Target, thioredoxin from Streptomyces: MVEFTADWCPPCRQMGPVLSALAAEEGERLKVVQLNVDDNPLTTNAYKVLSMPTFMVFRDGEPVRSMVGARPKRRLLAELSEVL

Starting nanobody, numbered sequentially along the chain: QVQLVESGGGSVQAGGSLRLSCAASGYTYSIVRVAWFRQAPGKGDERVAVIDIKDGSTNYADSVKGRFTISQDNAKNTVYLQMNSLKPEDTALYYCASYDKVSPYIYRYNWGQGTQVTVSS

Backbone model:
Amino acid sequence: MVEFTADWCPPCRQMGPVLSALAAEEGERLKVVQLNVDDNPLTTNAYKVLSMPTFMVFRDGEPVRSMVGARPKRRLLAELSEVL
Amino acid sequence: QVQLVESGGGSVQAGGSLRLSCAASGYTYSIVRVAWFRQAPGKGDERVAVIDIKDGSTNYADSVKGRFTISQDNAKNTVYLQMNSLKPEDTALYYCASYDKVSPYIYRYNWGQGTQVTVSS
């Protein structure tokens, strides 16, 4: 899963602890990485990401799910369980 | 939705000046920050200047500090980049981005198409 994020984005900062916990708990089933949109604008544009935070789940190099907006860990985990 | 249009690019000799404009239209009151970026051939993108629309605070990349000035004209929904003492290494596609608060949970990023700046020695 890739999180499209920015340092100045308040809801993106709220997700920091959530993503750390998720990576620790689900690390065998899910790789969690962050992509800073200010440092990677070409990649961000290539996936047509306009909102932050955006969570994009990849399987075999292809996007299979996209979710927009900050959310509690329980909700994110429930949504991820649909594709894991 | 916010749309951004850049203008004011062109060719100039080293030591010269240009002023770029970033005109915003649409739902512009939600904009909280505007930034100027540049992309030189074979390099990654660089954020050269940022302005906070609410408090007017600014930030600059070290490569342009003291030479570039970002400013706003809220009556025209326009942000400017004044570029002085231009160098050949400032040659790039310059584009602006707006950062909009959509909700407490979602921020939206809008990009312009860019304007070319070429600085010859």
């Amino acid at each position: 899963m890739v999180e499209f994020t920015a340092d100045w984005c308040p809801p993106c900062r709220q997700m920091g602890p959530v993503l750390s916990a998720l990576a620790a708990e689900e690390g065998e089933r899910l790789k969690v990485v962050q992509l800073n949109v200010d440092d990677n604008p070409l990649t961000t544009n290539a996936y047509k990401v306009l909102s932050m935070p955006t969570f994009m789940v990849f399987r075999d190099g292809e996007p299979v799910r996209s979710m927009v907006g900050a959310r509690p860990k329980r909700r994110l985990l429930a949504e991820l369980s649909e594709v894991l | 939705q916010v749309q951004l249009v850049e203008s004011g690019g062109g060719s100039v000799q080293a030591g010269g000046s240009l002023r770029l404009s970033c005109a915003a239209s649409g739902y512009t009151y939600s904009i909280v920050r505007v930034a100027w970026f540049r992309q030189a051939p074979g390099k990654g993108d660089e954020r050269v200047a940022v302005i906070d629309i609410k408090d007017g605070s600014t930030n600059y990349a070290d490569s342009v500090k003291g030479r570039f000035t970002i400013s706003q004209d809220n009556a025209k929904n326009t942000v400017y980049l004044q570029m002085n003492s231009l160098k050949p290494e400032d040659t790039a596609l310059y584009y602006c981005a707006s950062y909009d608060k959509v909700s407490p949970y979602i921020y939206r990023y809008n990009w312009g198409q860019g304007t070319q700046v070429t600085v010859s020695s």

Nothing was measured in a lab: every structure and every outcome here is a computed prediction.

## Trial 1: Y107K/R108P

With Y107K/R108P in the binder's CDR3, the predicted hold on the target loosened sharply. In the starting design, Y107 packed against target W8, P10 and P11 and shared a backbone hydrogen bond with M52, while R108 lay against target L50. The variant had no reliable pose. Losing an aromatic ring and constraining the backbone with proline could each have hurt.

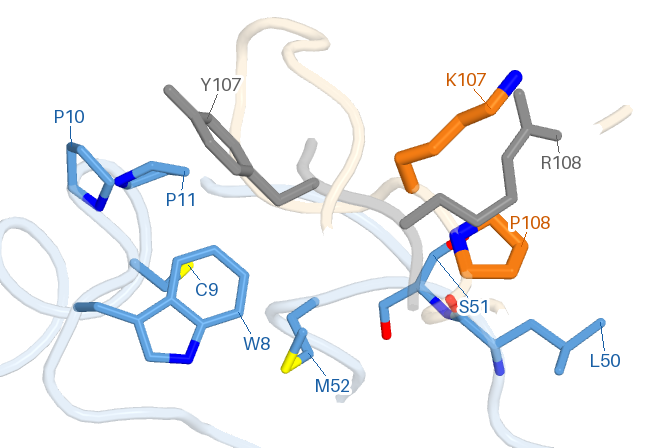
Y107K/R108P laid onto the earlier design's pose near target W8, P10, P11, L50 and M52, with old side chains gray, new ones orange and target residues blue. Each close-up shows one of several predicted models, with close polar atoms joined by dashes; the text goes by what most predictions agree on, which may be fewer bonds.

## Trial 2: Y107V/R108Y

Y107V/R108Y was predicted to be unfavorable relative to the starting design, and again the binder could not be placed with confidence. Valine is nonpolar but probably too short to cover target W8 and the two prolines as tyrosine had. The new ring at binder position 108, beside target L50, may also have contributed.

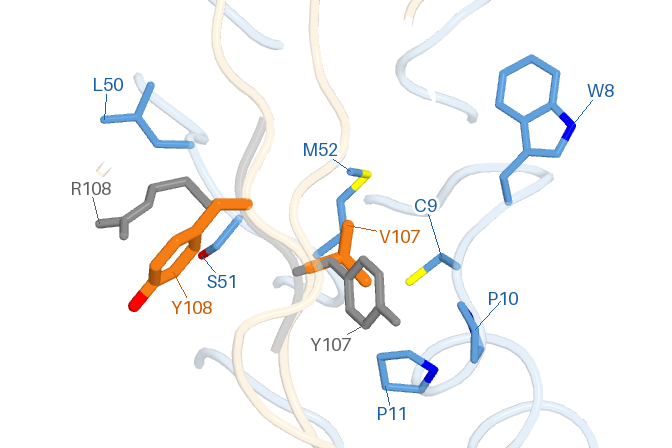
Y107V/R108Y near target W8, P10, P11, L50 and M52.

## Trial 3: I106P

My read on I106P was a probable large loss in predicted affinity. Binder I106 had rested on target V68 and G69, between two CDR3 residues that hydrogen-bonded to the target's backbone. No dependable pose emerged with proline, which may have both given up that packing and bent the loop out of register.

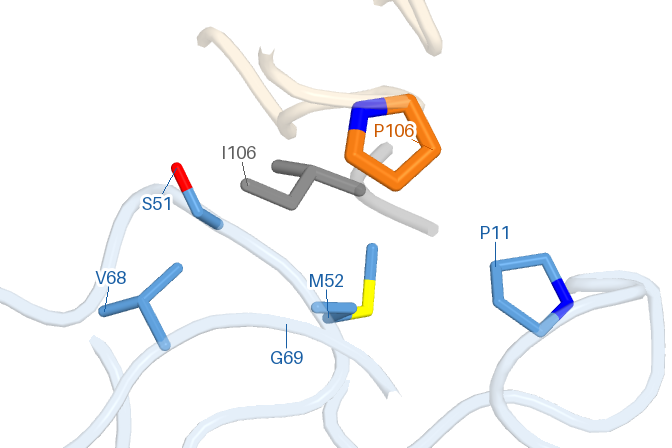
I106P laid onto the earlier design's pose near target M52, V68 and G69.

## Trial 4: Y109W

Predicted affinity for the Y109W variant went down. Y109, in the binder's CDR3, had packed against target W8, V37 and M52, with a hydrogen bond to D38 and a backbone bond to L50. Tryptophan left the pose uncertain, perhaps because its broad, rigid ring system fitted this space poorly.

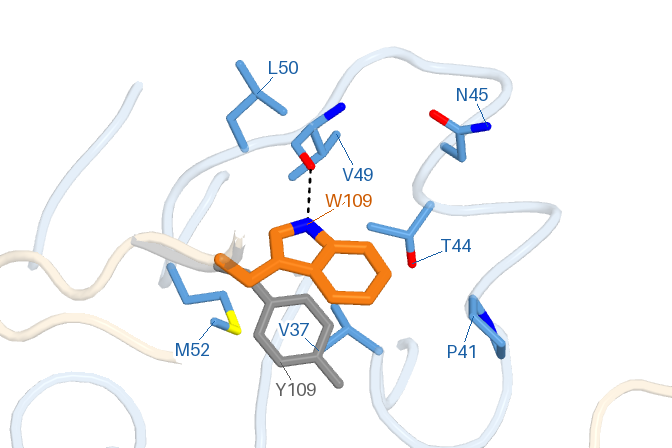
Y109W near target V37, L50 and M52.

## Trial 5: Y109V

With Y109V, the modelled hold on the target tightened. Valine kept the backbone bond to target L50 and packed against that residue, while binder R108 lost its own packing there. The tyrosine's contacts with target W8, V37, D38 and M52 disappeared, so the contacts did not readily explain the gain. Y109V was carried forward in the best design so far.

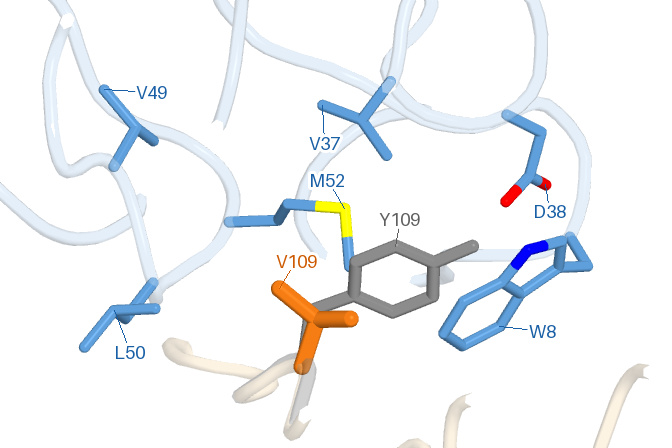
Y109V near target W8, V37, D38, L50 and M52.

## Trial 6: P104Y/R108H

P104Y/R108H was computed to be unfavorable against the Y109V design. At CDR3 position 104, proline had only grazed target P11, and tyrosine merely brushed P11 and Q14. Binder R108 had lightly touched target L50 and S51, whereas histidine packed on S51 and hydrogen-bonded to it. The added bond did not translate into a gain, and the contacts left the loss unexplained.

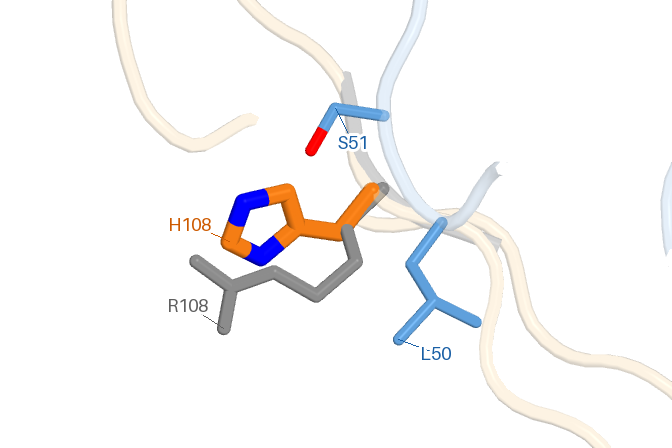
R108H near target L50 and S51.

## Trial 7: R33L/P104F

I read R33L/P104F as a probable loss in predicted affinity. Leucine at CDR1 position 33 still packed on target W8, and F104 only skimmed target P11 and Q14. Binder R108 and V109 gained packing on target L50 and M52 respectively, while binder framework residue F37 lost target P41. Arginine may have suited the tryptophan ring better through a cation–π interaction, though the loop could equally have missed its proline.

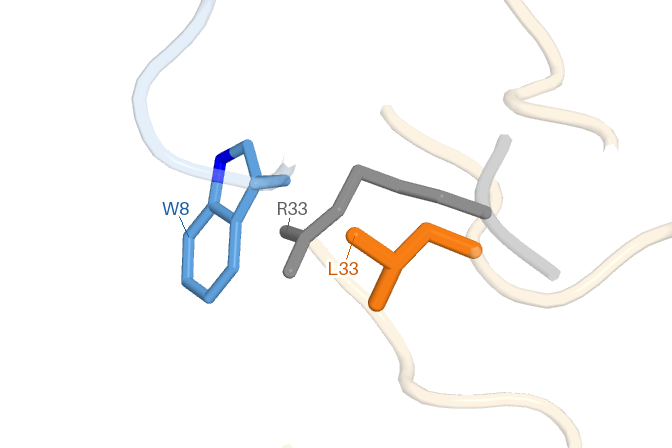
R33L beside target W8.

## Trial 8: D100N/V109I

Predicted affinity rose for the D100N/V109I variant. Isoleucine kept the backbone bond to target L50 and extended the packing from L50 alone to V37 and M52 as well, a plausible benefit of a longer nonpolar side chain. CDR3 position 100 made no lasting target contact as either residue, but an indirect effect of removing its charge could not be excluded. Both replacements entered the best design so far.

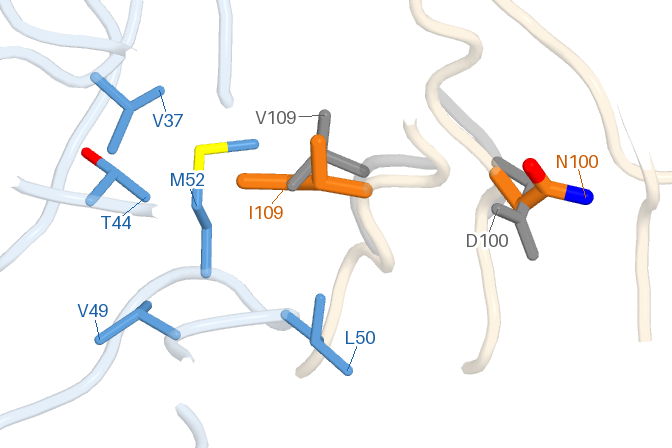
D100N/V109I with target V37, L50 and M52.

## Trial 9: R108K/I109N

With R108K/I109N, the predicted grip on the target became much weaker, and no trustworthy pose remained. Lysine preserved the charge of binder R108, which had been only lightly in touch with target L50 and S51. Asparagine put a short polar group where I109 had packed on target V37, L50 and M52. That seemed the likelier problem, although the pair did not separate the two.

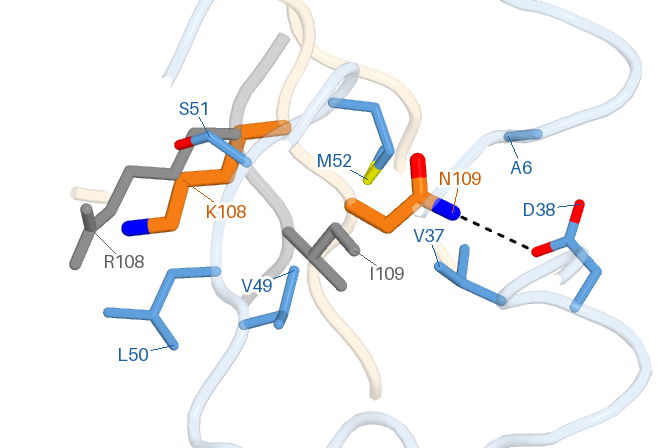
R108K/I109N near target V37, L50, S51 and M52.

## Trial 10: R33K/R108H

R33K/R108H came out as strongly unfavorable in the prediction. Binder K33 still lay against target W8. H108 replaced arginine's glancing contacts with packing on target L50 and hydrogen bonds to its backbone and to S51, while binder Y99 in CDR3 lost its packing on target M52. Histidine's new bonds again accompanied a loss, which might have reflected the change at Y99 or lysine's poorer stacking on W8.

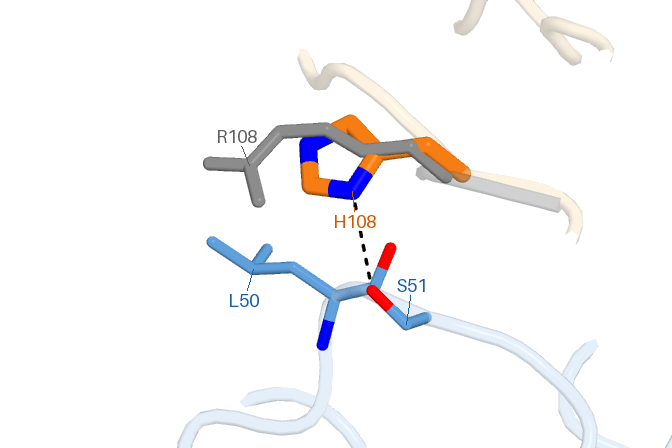
R108H beside target L50 and S51.

## Trial 11: Y29S/I109R

My reading of Y29S/I109R was a probable large gain in predicted affinity. Arginine gave up isoleucine's packing on target L50 and M52 but kept the V37 packing and the backbone bond to L50. It added a hydrogen bond to the backbone of target V37 and a salt bridge with D38.

A long, flexible side chain with a positive tip appeared well matched to a nonpolar patch bordered by an acid. CDR1 position 29 had no persistent target contact before or after, so arginine was the likelier source of the gain, though it was not tested alone. Both replacements were kept in the best design so far.

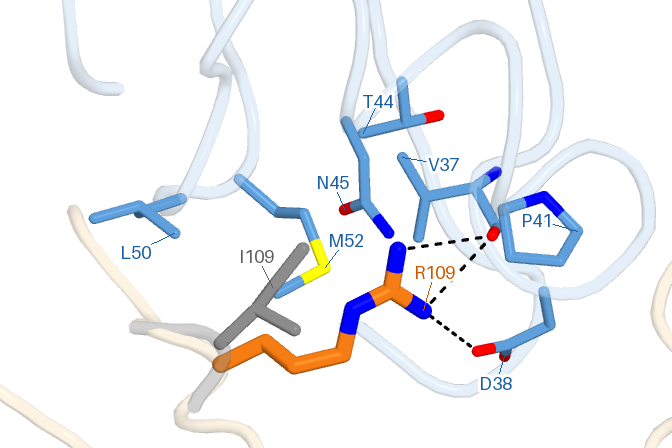
I109R near target V37, D38, L50 and M52.

## Trial 12: Y107E/R108T

Predicted affinity for the Y107E/R108T variant fell steeply from that of the design carrying R109, and its pose was unresolved. Glutamate brought a negative charge to the nonpolar surface of target W8, P10 and P11 that Y107 had covered, probably a poor match. Threonine simultaneously replaced binder R108, which in this background packed on target L50.

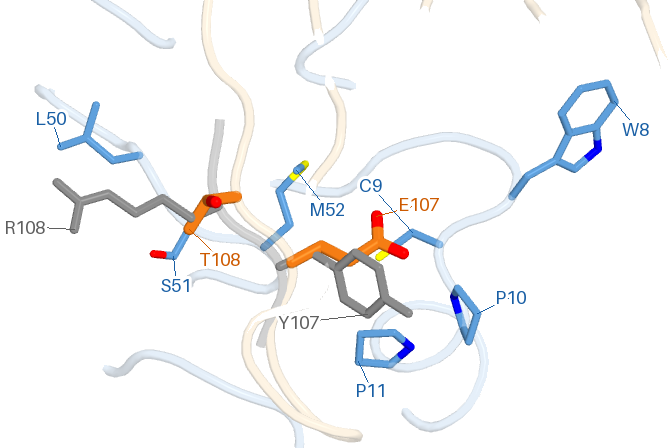
Y107E/R108T near target W8, P10, P11, L50 and M52.

## Trial 13: K54R/R109L

With K54R/R109L, the computed hold on the target loosened greatly. CDR2 position 54 formed no stable target contact with either side chain. Leucine at 109 packed on target V37, L50 and M52 and kept the backbone bond to L50, much as isoleucine had. It lacked the D38 salt bridge and the bond to the V37 backbone, suggesting that nonpolar packing could not make up for them.

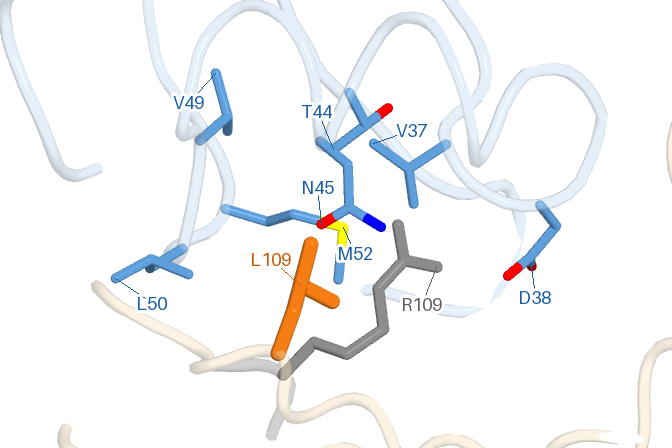
R109L near target V37, D38, L50 and M52.

## Trial 14: Y107A

Y107A was predicted to be highly unfavorable. Alanine retained the backbone bond to target M52 and the contact with P11, but no longer reached W8 or P10. In the binder's framework, D45 lost its packing on target L42 and W111 lost its hydrogen bond to target N45. A new salt bridge from binder R47 to target D7 and a backbone hydrogen bond from binder P104 to target Q14 did not compensate. This single replacement showed that the tyrosine side chain mattered, probably by covering W8 and P10 and steadying the wider interface.

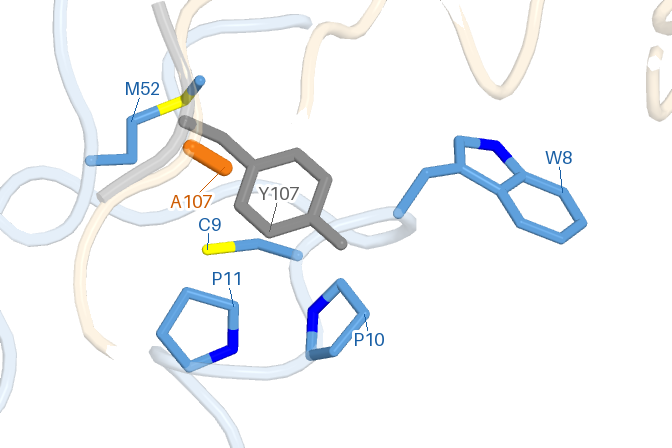
Y107A near target W8, P10, P11 and M52.

## Trial 15: P104V/Y105N

I read P104V/Y105N as probably making no real difference to predicted affinity. Valine grazed target P11 just as proline had. At CDR3 position 105, asparagine preserved both the packing on target A70 and the backbone bond to it, suggesting that this contact did not need an aromatic ring. Neither replacement was carried forward.

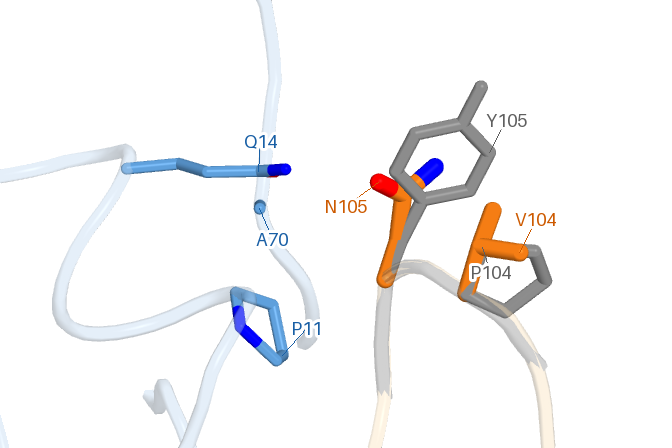
P104V/Y105N near target P11, Q14 and A70.

## Trial 16: Y105R/R109N

Predicted affinity dropped sharply for the Y105R/R109N variant, which had no convincing pose. Asparagine at 109 lacked the charge and reach that arginine had used to pair with target D38. At 105, the residue that had rested on target A70 became a positive one near target R71 and R75, where repulsion was possible. Either could have accounted for the loss.

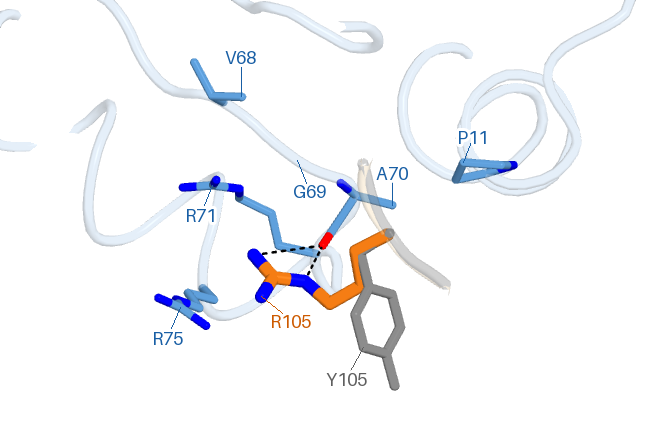
Y105R near target A70, R71 and R75.

## Trial 17: K54R/I106G

With K54R/I106G, the modelled hold on the target slackened. Binder position 54 again had no sustained target contact. Glycine at 106 lost isoleucine's packing on target V68 and G69 and made only faint contact with P11, M52 and P53. Together with the proline result, this suggested that the position benefited from a substantial nonpolar side chain on an undistorted backbone.

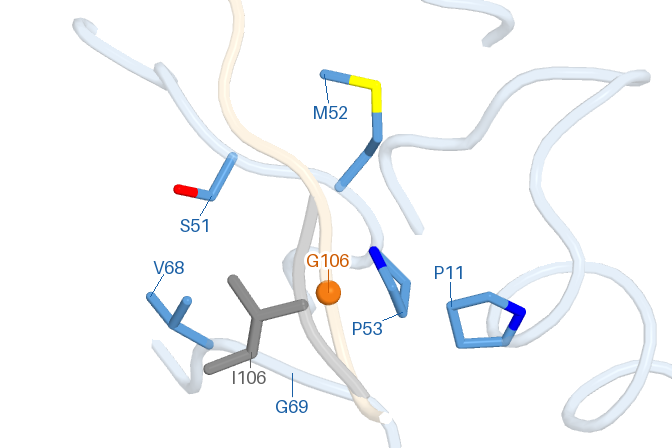
I106G near target P11, M52, P53, V68 and G69.

## Trial 18: R33K/R108G

R33K/R108G was strongly unfavorable as modelled. Binder K33 stayed against target W8, but G108 lost arginine's packing on target L50 and only brushed L50, S51 and M52. Binder Y99 gained packing on target D38 and lost it on M52. That M52 contact had also vanished with R33K/R108H, but since both trials changed both arginines, neither replacement could be singled out.

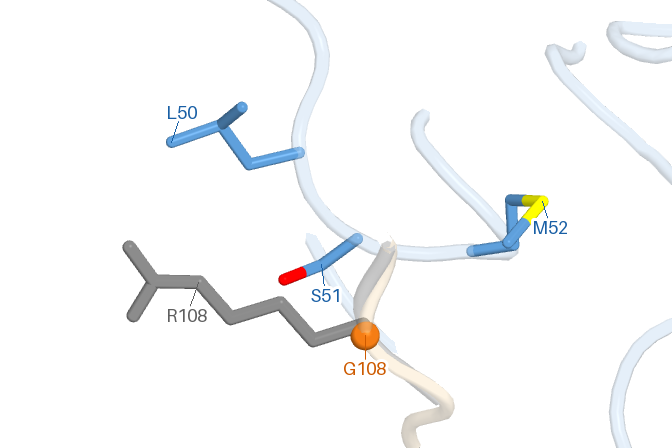
R108G near target L50, S51 and M52.

## Trial 19: Y99K/R109L

My read on Y99K/R109L was a probable large drop in predicted affinity, with no pose secure enough to interpret. Binder Y99 had packed on target W8 and M52 and hydrogen-bonded to D38, so the pair removed that ring along with R109's salt bridge to the same acid. R109L had already been part of a large loss, leaving the separate cost of Y99K unknown.

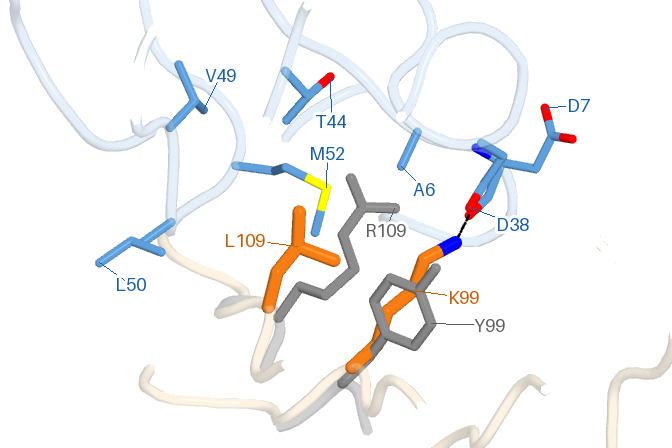
Y99K/R109L near target D38, L50 and M52.

## The resulting design

The best design overall came from trial 11 and carried Y29S/D100N/Y109R relative to the start. Its interface was modelled with confidence, and its predicted binding was far better than the starting nanobody's.

Final sequence: QVQLVESGGGSVQAGGSLRLSCAASGYTSSIVRVAWFRQAPGKGDERVAVIDIKDGSTNYADSVKGRFTISQDNAKNTVYLQMNSLKPEDTALYYCASYNKVSPYIYRRNWGQGTQVTVSS

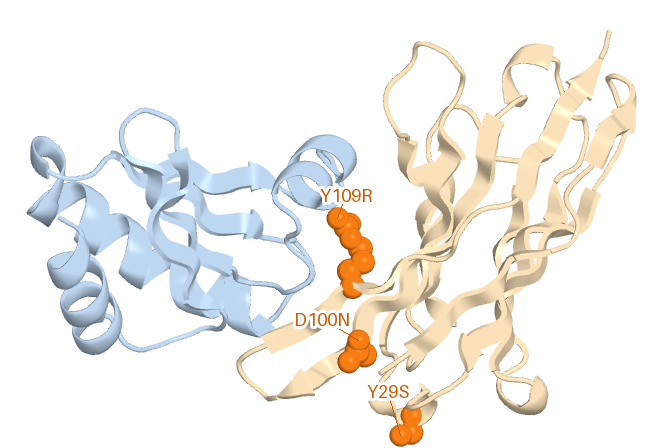
The whole final complex, with the target pale blue, the binder pale orange and the side chains that differ from the start as orange spheres.

## What the target wants

The predictions favored a CDR3 that paired its backbone with the target's, through binder positions 105, 107 and 109 to target A70, M52 and L50. On that scaffold they favored tyrosine at 107, covering target W8, P10 and P11, and isoleucine at 106, against V68 and G69. At 109 they favored arginine, which packed on target V37 and reached the charge of D38. Valine and isoleucine were lesser options there, while tryptophan fared poorly, as did the pairs containing asparagine or leucine.

The predictions also supported keeping binder R33 on target W8, R108 on L50, and Y99 on W8, M52 and D38, although these were only ever changed in pairs. The binder's framework completed the interface with residues that were never varied: R47 formed a second salt bridge with target D38, and F37, D45 and W111 lay against the patch of D38, P41, L42 and N45. Binder positions 104 and 105 tolerated valine and asparagine together, but pairs with an aromatic residue at 104 or arginine at 105 lost ground.

The computed results argued against small or charged residues at 107, proline or glycine at 106, and giving up the salt bridge at 109. Extra hydrogen bonds, such as those from histidine at 108, were not enough on their own to signal better predicted binding.